Editing an antibody Fv against a small CPxCG-related zinc finger protein

The surface this antibody covered ran from a helical stretch near the target's N-terminus, across an aromatic loop and neighbouring strand residues, to an acidic C-terminal tail. The target was a small CPxCG-related zinc finger protein from Acrocarpospora, or possibly one domain of it. All structures and binding effects described here are model predictions and should not be taken as experimental results.

Target sequence: MAYADWLAIYDRSYEDPPSTNIAECPDCGARELRLAFVQDTWNPERGVPRFWCGSCLTGIFFCGFTMPENATVVSAAEIPNFRIISPDD

Starting Fv: VH: EVKLVESGGGLVKPGGSLKLSCAASGFTLSLYLLSWVRQTADKRLEWVASILVRSELQYSGSVKGRFTISRDIARNILYLQMSSLRSEDTAMYYCARLLLFPNTPNYWGQGTLVTVSA VL: DVVVTQTPLSLPVSLGDQASISCRSSQSLSEPNGNNFLEWYLQKPGQSPKLLIYKVSNRASGVPDRFSGSGSGTDFTLKISRVEAEDLGVYYCFQLLYAPFTFGGGTKLEIK

Co-folded model of the target and the binder:
Amino acid sequence: MAYADWLAIYDRSYEDPPSTNIAECPDCGARELRLAFVQDTWNPERGVPRFWCGSCLTGIFFCGFTMPENATVVSAAEIPNFRIISPDD
Amino acid sequence: EVKLVESGGGLVKPGGSLKLSCAASGFTLSLYLLSWVRQTADKRLEWVASILVRSELQYSGSVKGRFTISRDIARNILYLQMSSLRSEDTAMYYCARLLLFPNTPNYWGQGTLVTVSA
Amino acid sequence: DVVVTQTPLSLPVSLGDQASISCRSSQSLSEPNGNNFLEWYLQKPGQSPKLLIYKVSNRASGVPDRFSGSGSGTDFTLKISRVEAEDLGVYYCFQLLYAPFTFGGGTKLEIK
Repeated sequence: MAYADWLAIYDRSYEDPPSTNIAECPDCGARELRLAFVQDTWNPERGVPRFWCGSCLTGIFFCGFTMPENATVVSAAEIPNFRIISPDD
Repeated sequence: EVKLVESGGGLVKPGGSLKLSCAASGFTLSLYLLSWVRQTADKRLEWVASILVRSELQYSGSVKGRFTISRDIARNILYLQMSSLRSEDTAMYYCARLLLFPNTPNYWGQGTLVTVSA
Repeated sequence: DVVVTQTPLSLPVSLGDQASISCRSSQSLSEPNGNNFLEWYLQKPGQSPKLLIYKVSNRASGVPDRFSGSGSGTDFTLKISRVEAEDLGVYYCFQLLYAPFTFGGGTKLEIK
């Protein structure tokens, strides 16, 4: 369950959102990965990405960056609390 | 131990170009948010650019279109290609690992000075 | 852009005094997991900036417990309970939730 595995799947999900549906969680193996963005209130092209497994509630997040054109945009309240993995875990 | 060492600064005329390097050791730079931050003579700090994954490059409005951040993953080096330089680009340029995680501290290099003057 | 406003710009103190520095963000720095992405840095003369506090209130490794951070949302404070000579320099707050990431203007902590 290395951070690098999570990051590689995130990169693919960002570039090709449908690939998220068939990817397995690096931690638990479930096909429950989710990618969503909390949109920046002053720059609608940007958002804070959240990437997590809906089964084991483990994931990664990043600072606000440019969203892909077909990003799933949600409110912060729609994102569950999940355990954040870091590069040094 | 984590180290970041900048190089490539110097004196350049307005409109010129310069490429900064940041040699990283003690960590794999492709796993982190790598940034350039600059400090002008009045001690103001300004974030310049960041790179995390291939497709997630970010630039400040003041440098967008003139500067390009990049990295060489095999050599663990971060770059800043600067072009169309202006006098307001004169600053100490720091390489920094700024991504905030639990148990993951941020690091800054010692800086490299860029002076843009006729 | 998120504007981060830091006050005061200069803070003269006597050694042993308490010092307090304020940082206000034009937008909430909160995220769904309850974290606020606000950092504090100290730059001593002739050195690069050094991280003091991350995520509002967490001291970086080696930072003395006389430094404490607090706040949430848009209003944040750095306190130094007893200023020592090694604490002199320029303090910056920094938000890294929304690019472009932005620094406060700095607070120079100096002897009266």

HC and LC mark the antibody's heavy and light chains, each numbered sequentially from its first residue. Residues without either prefix belong to the target. Each variant was built on the current lead and compared with it, beginning with the starting Fv.

1. LC Leu96Ser scored far below the starting design. The leucine, in CDR-L3, had rested against Cys63 in the aromatic loop, and the serine variant could not be docked with confidence. A small polar side chain probably left this nonpolar contact unfilled.

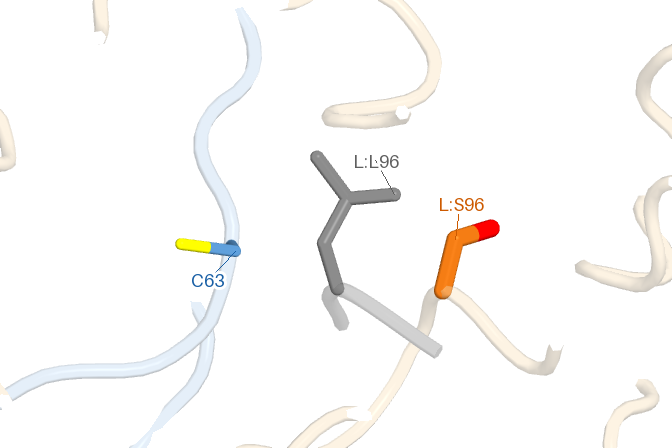
LC Leu96Ser beside target Cys63, with the old side chain gray, the new one orange and target residues blue. The close-ups each come from a single predicted structure, whose polar contacts are dashed; some don't hold up in repeat predictions, and the text doesn't count them.

2. With HC Leu33Lys, HC Leu52Met and LC Leu97Glu together, predicted binding was reduced. HC Leu33 had grazed Cys63, HC Leu52 had lain against Phe62 and Phe65, and LC Leu97 had covered Val48 while making a backbone hydrogen bond to Gly64. No reliable complex emerged. Two new charges near nonpolar surface were plausible culprits, but the edits could not be separated.

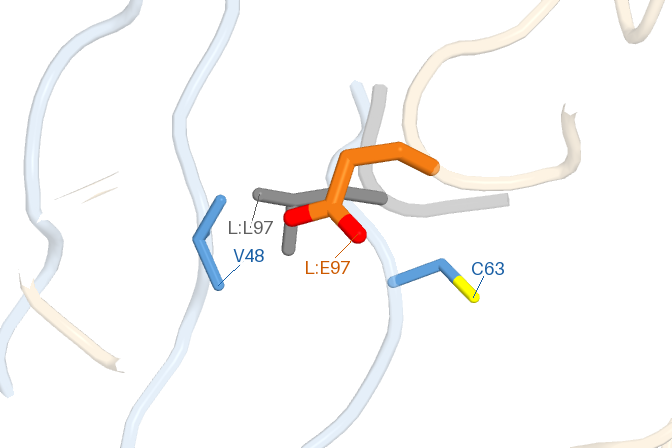
LC Leu97Glu with target Val48 and Cys63.

3. HC Leu52Ala plus LC Phe37Met was expected to be a weaker binder. The original side chains had met the loop's phenylalanines, HC Leu52 at Phe62 and Phe65 and LC Phe37 at Phe61. The new binding mode was uncertain, though shortening one side chain and removing the other's ring may have thinned the packing.

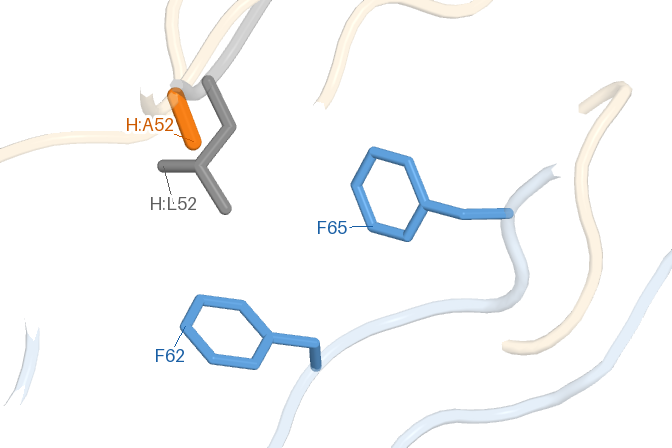
HC Leu52Ala with target Phe62 and Phe65.

4. LC Tyr98Leu improved predicted binding and became the current lead. The CDR-L3 tyrosine had touched Asp40 and Val48, whereas leucine kept Asp40 and reached Asn43, Arg46 and Gly64. Elsewhere, HC Val53 gained Tyr10 and Asp11 and HC Phe101 gained Phe62, although LC Leu97 lost Val48. The smaller side chain may have let the whole Fv settle more comfortably.

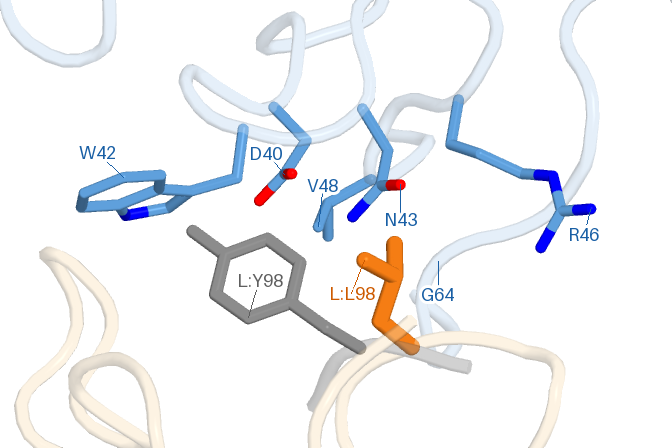
LC Tyr98Leu among target Asp40, Asn43, Arg46, Val48 and Gly64.

5. HC Val53Thr with HC Leu100Thr scored above the current lead, and both edits were carried forward. In CDR-H2, valine had contacted Leu7, Tyr10 and Asp11, but threonine kept only Asp11, a reasonable neighbour for a hydroxyl. In CDR-H3, HC Thr100 gave up the leucine's contacts with Phe62 and Cys63. Those losses did not explain the gain. Reseating of CDR-L3 might have, since LC Leu97 and LC Leu98 picked up Val48 and LC Ala99 picked up Phe65.

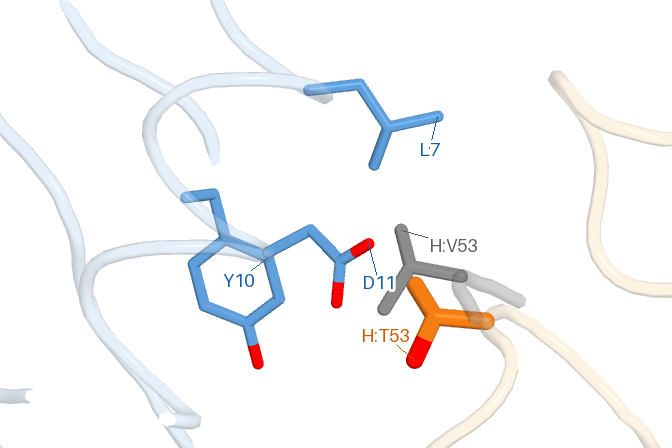
HC Val53Thr with target Leu7, Tyr10 and Asp11.

6. Combining HC Leu31Asp, HC Asn103Gln and LC Leu97Met sharply reduced predicted binding. HC Leu31 had sat on Ala4, HC Asn103 had brushed Asp88 and Asp89, and LC Leu97 had held Val48 and Gly64. The variant had no trustworthy pose. Aspartate seemed a poor match for a nonpolar spot on an acidic target, but any of the edits could have contributed.

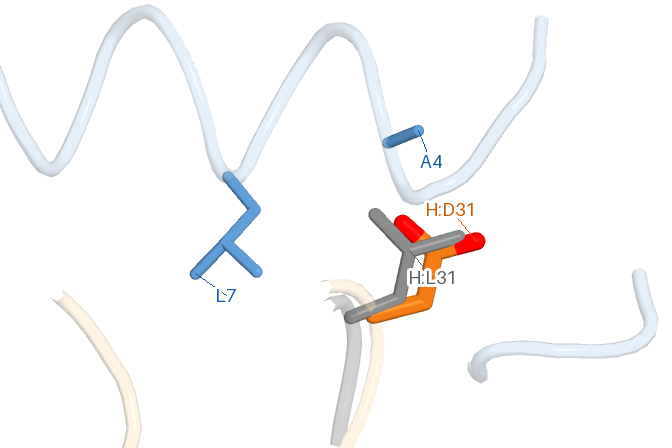
HC Leu31Asp near target Ala4 and Leu7.

7. HC Thr104Tyr scored below the current lead. The CDR-H3 threonine had hydrogen-bonded to the backbone of Pro87 in the tail, while tyrosine only leaned against that residue. The ring apparently did not repay the loss of a short, well-placed hydroxyl.

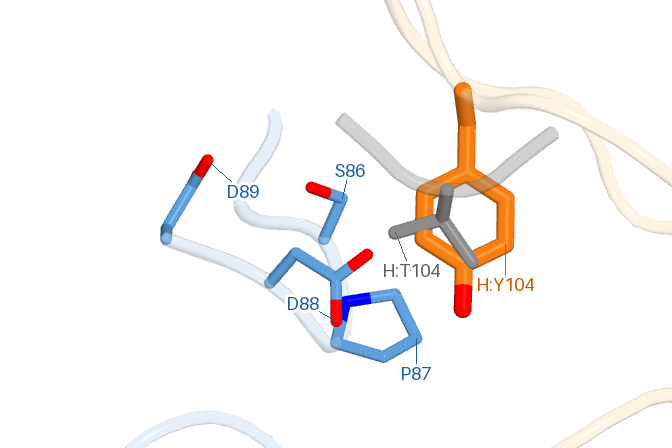
HC Thr104Tyr beside target Ser86, Pro87, Asp88 and Asp89.

8. HC Ser55Val with LC Pro32Ile was expected to be a stronger binder and took over as the current lead. Serine had touched Tyr14 and hydrogen-bonded to Glu15. Valine lost that bond but spread across Tyr10, Asp11, Tyr14 and Glu15. In CDR-L1, isoleucine exchanged the proline's contact with Ala76 for Arg50, Phe61, Phe82 and Ile84. HC Thr53 also gained Leu7 and a hydrogen bond to Asp11. Both edits put branched nonpolar groups against aromatic surface, so either or both may have helped.

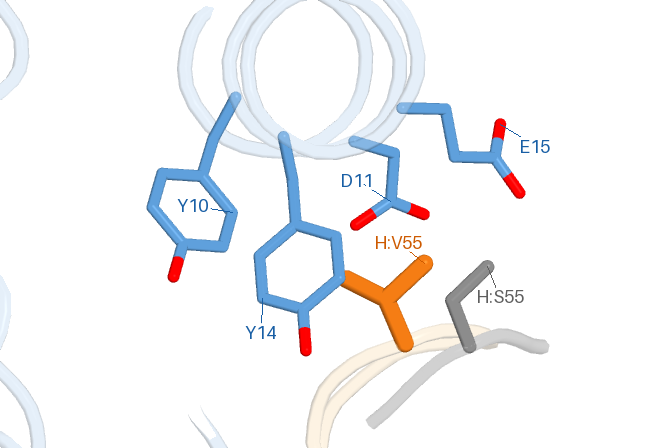
HC Ser55Val against target Tyr10, Asp11, Tyr14 and Glu15.

9. Predicted binding was reduced by the combination of HC Leu31Asn, HC Leu99Ile and LC Ile32Gln. HC Asn31 kept Ala4 and added Tyr3, but HC Ile99 lost the leucine's hold on Phe61, Phe62 and Cys63. LC Gln32 left the isoleucine's mostly nonpolar patch for Ala76. Lost packing at these latter sites was the likeliest cause, with isoleucine's earlier branching perhaps a poor fit in CDR-H3.

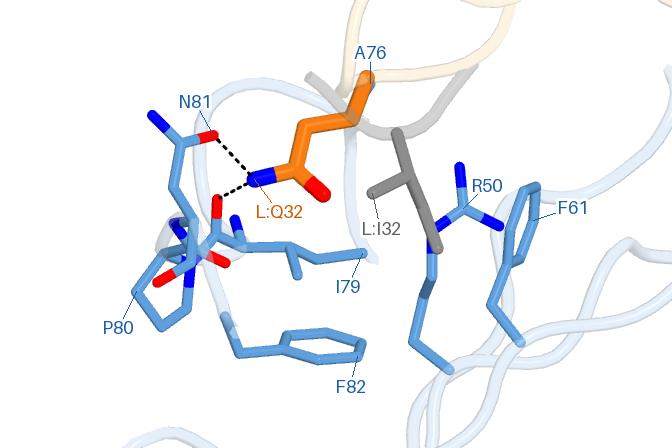
LC Ile32Gln with target Arg50, Phe61, Ala76 and Phe82.

10. HC Glu56Tyr left predicted binding essentially unchanged and was not kept. The CDR-H2 glutamate had hydrogen-bonded to Tyr10 and lain against Tyr10, Phe62 and Phe65. Tyrosine retained the phenylalanines and traded Tyr10 for a hydrogen bond to the Cys63 backbone. This even exchange suggested that the position did not need a negative charge.

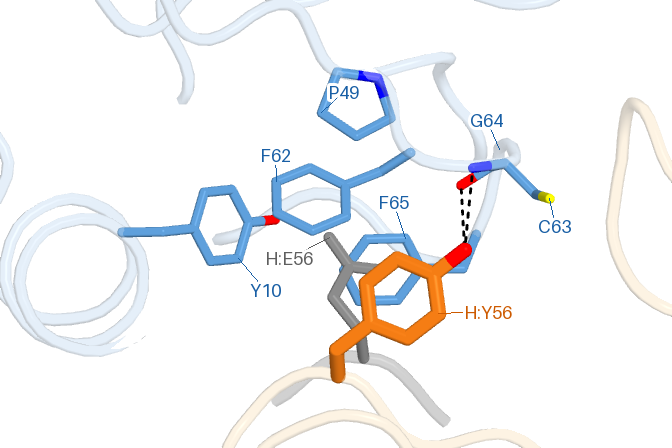
HC Glu56Tyr with target Tyr10, Phe62, Cys63 and Phe65.

11. LC Asn33Tyr with LC Leu98Ile scored below the current lead. The CDR-L1 asparagine had rested on Asn81, whereas tyrosine only skimmed Arg50. LC Ile98 kept Asp40, Gly47 and Gly64 but swapped Val48 for Arg46. The HC Arg54 salt bridge to Asp11 also disappeared, so one or both new shapes may have shifted the Fv.

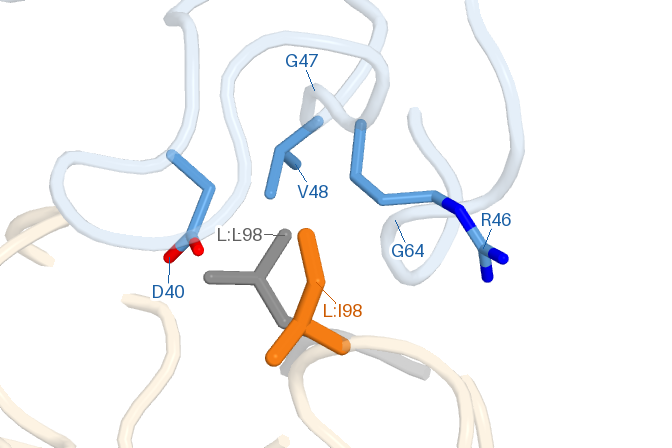
LC Leu98Ile with target Asp40, Arg46, Gly47, Val48 and Gly64.

12. HC Leu33Arg was expected to be a much weaker binder. The CDR-H1 leucine had been in contact with Phe65, but arginine made only glancing contact with Phe62 and Cys63, and the salt bridge to Asp11 was lost. A long, charged side chain probably could not be accommodated beside the aromatic loop, consistent with the earlier variant carrying lysine here.

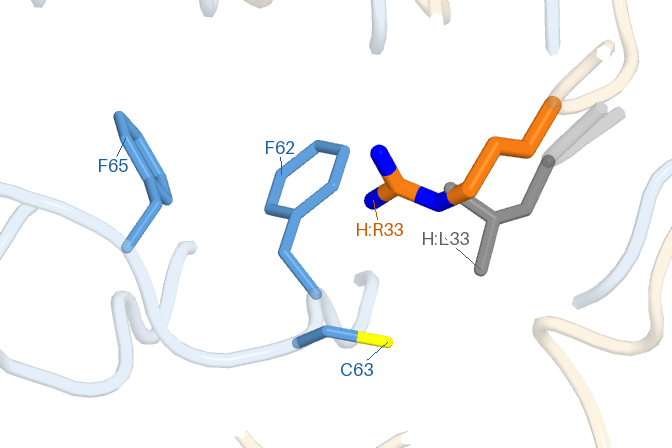
HC Leu33Arg near target Phe62, Cys63 and Phe65.

13. With LC Ile32Lys, predicted binding was greatly reduced. Lysine abandoned Arg50, Phe61, Phe82 and Ile84 for Ala76 and Ile79, hydrogen-bonding to the Ile79 backbone. Like glutamine before it, this polar residue missed the patch that isoleucine had filled, and repulsion from Arg50 may have added to the cost.

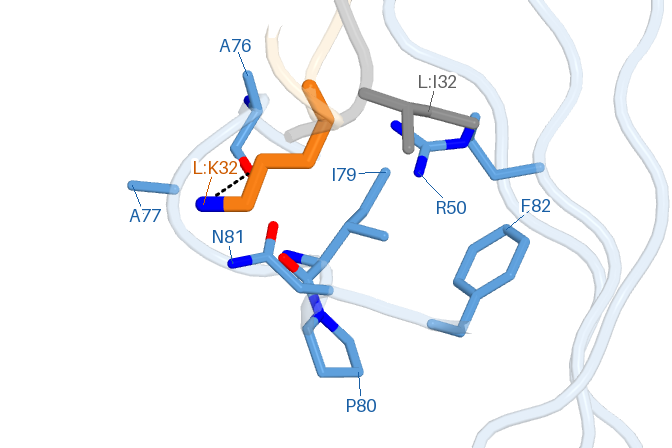
LC Ile32Lys with target Arg50, Ala76, Ile79 and Phe82.

14. The pair HC Arg54Asn and HC Leu99Glu scored far below the current lead. Arginine had formed salt bridges with Asp11 and Glu15, while asparagine scarcely reached Asp11. HC Glu99 kept none of the leucine's contacts with Phe61, Phe62 and Cys63. Charge pairing and hydrophobic packing went together, so their shares of the loss were unknown.

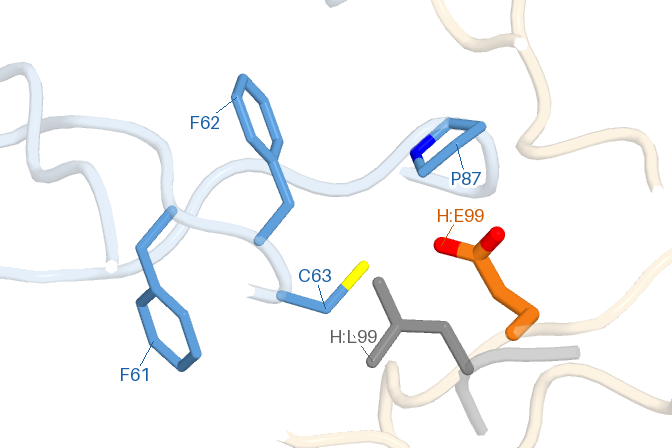
HC Leu99Glu with target Phe61, Phe62, Cys63 and Pro87.

15. HC Thr53Tyr plus LC Phe37Leu was expected to be a weaker binder. Tyrosine kept Leu7 and Asp11 and added Ala8, but lost the threonine's hydrogen bond to Asp11, and neighbouring HC Arg54 let go of Glu15. LC Leu37 still met Phe61. The bulky ring against the helix seemed the likelier problem, though it was not tested alone.

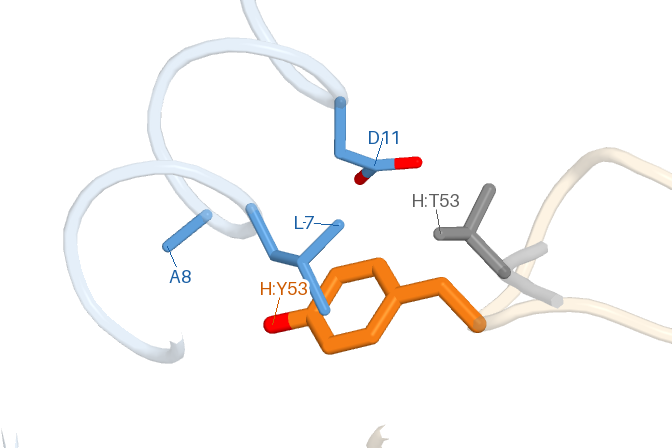
HC Thr53Tyr with target Leu7, Ala8 and Asp11.

16. For HC Gln58Ala with LC Phe37Leu, predicted binding was about the same, and the current lead stayed. The CDR-H2 glutamine had touched Arg46 and Phe65 and hydrogen-bonded to Thr66, whereas alanine kept only Phe65. LC Leu37 again preserved the Phe61 contact. A new salt bridge from HC Arg97 to Asp88 may have offset losses that included the one to Asp11.

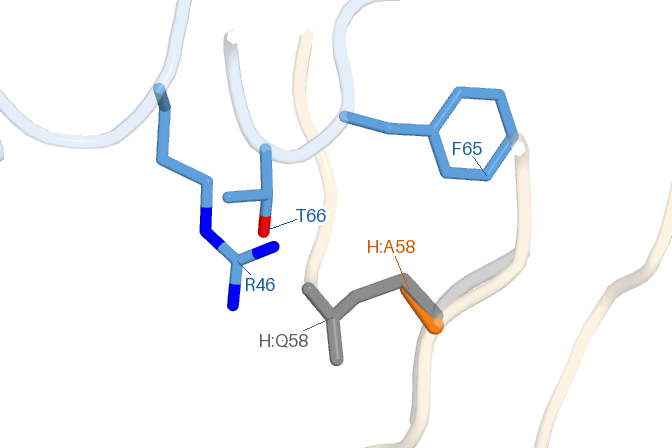
HC Gln58Ala with target Arg46, Phe65 and Thr66.

17. HC Glu56Val, HC Gln58Ala and LC Asn35Asp together improved predicted binding, and all were kept. Valine gave up the glutamate's hydrogen bond but still lay against Tyr10, Phe62 and Phe65, while HC Ala58 again kept only Phe65. LC residue 35 had no stable target contact before or after. Replacing a charge among aromatic rings with a compact nonpolar group may have helped, but tyrosine there had brought no gain, and no edit in this set was isolated.

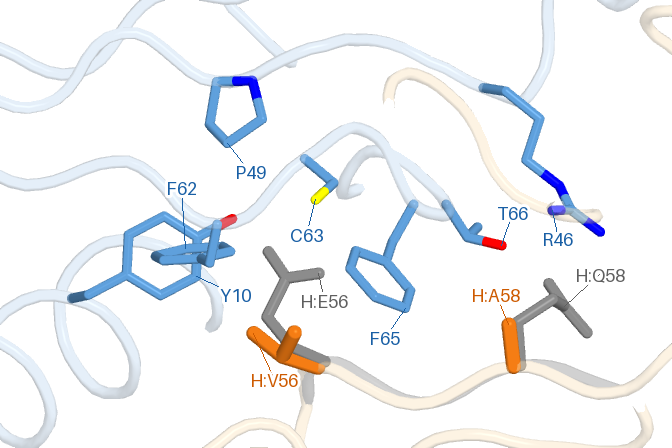
HC Glu56Val and HC Gln58Ala with target Tyr10, Arg46, Phe62, Phe65 and Thr66.

That variant was the best overall, scoring far above the start with a confidently modelled interface. It carried HC Val53Thr, HC Ser55Val, HC Glu56Val, HC Gln58Ala, HC Leu100Thr, LC Pro32Ile, LC Asn35Asp and LC Tyr98Leu.

Final Fv: VH: EVKLVESGGGLVKPGGSLKLSCAASGFTLSLYLLSWVRQTADKRLEWVASILTRVVLAYSGSVKGRFTISRDIARNILYLQMSSLRSEDTAMYYCARLLTFPNTPNYWGQGTLVTVSA VL: DVVVTQTPLSLPVSLGDQASISCRSSQSLSEINGDNFLEWYLQKPGQSPKLLIYKVSNRASGVPDRFSGSGSGTDFTLKISRVEAEDLGVYYCFQLLLAPFTFGGGTKLEIK

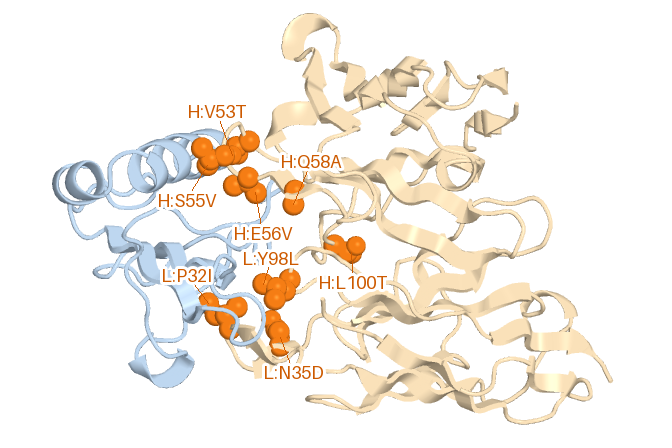
The whole final complex, with the target pale blue, the binder pale orange and side chains that differ from the start as orange spheres.

For this target, the predictions favored nonpolar cover over the loop from Phe61 to Phe65, supplied by HC Leu52, HC Val56, HC Leu99, LC Phe37, LC Leu96 and LC Phe101. Beside it, they favored leucines at LC 97 and LC 98, near Val48 and Asp40, with backbone hydrogen bonds from CDR-L3 to Gly64. The patch around Arg50 and Phe82 suited isoleucine at LC 32.

Along the helix, the favored design placed HC Leu31 on Ala4 and compact HC Val55 against Tyr10 and Tyr14. Polar groups belonged where they had partners: HC Thr53 and HC Arg54 at the acidic Asp11 and Glu15 face, LC Glu31 at Arg50, and HC Tyr32 and HC Thr104 at the tail. Several of these preferences rested on combined edits or on contacts alone.

The predictions argued most clearly against serine at LC 96, positive charge at HC 33 or LC 32, and tyrosine at HC 104 or LC 98. With less certainty, they disfavored replacing HC Leu99 or HC Arg54 and putting a bulky ring at HC 53.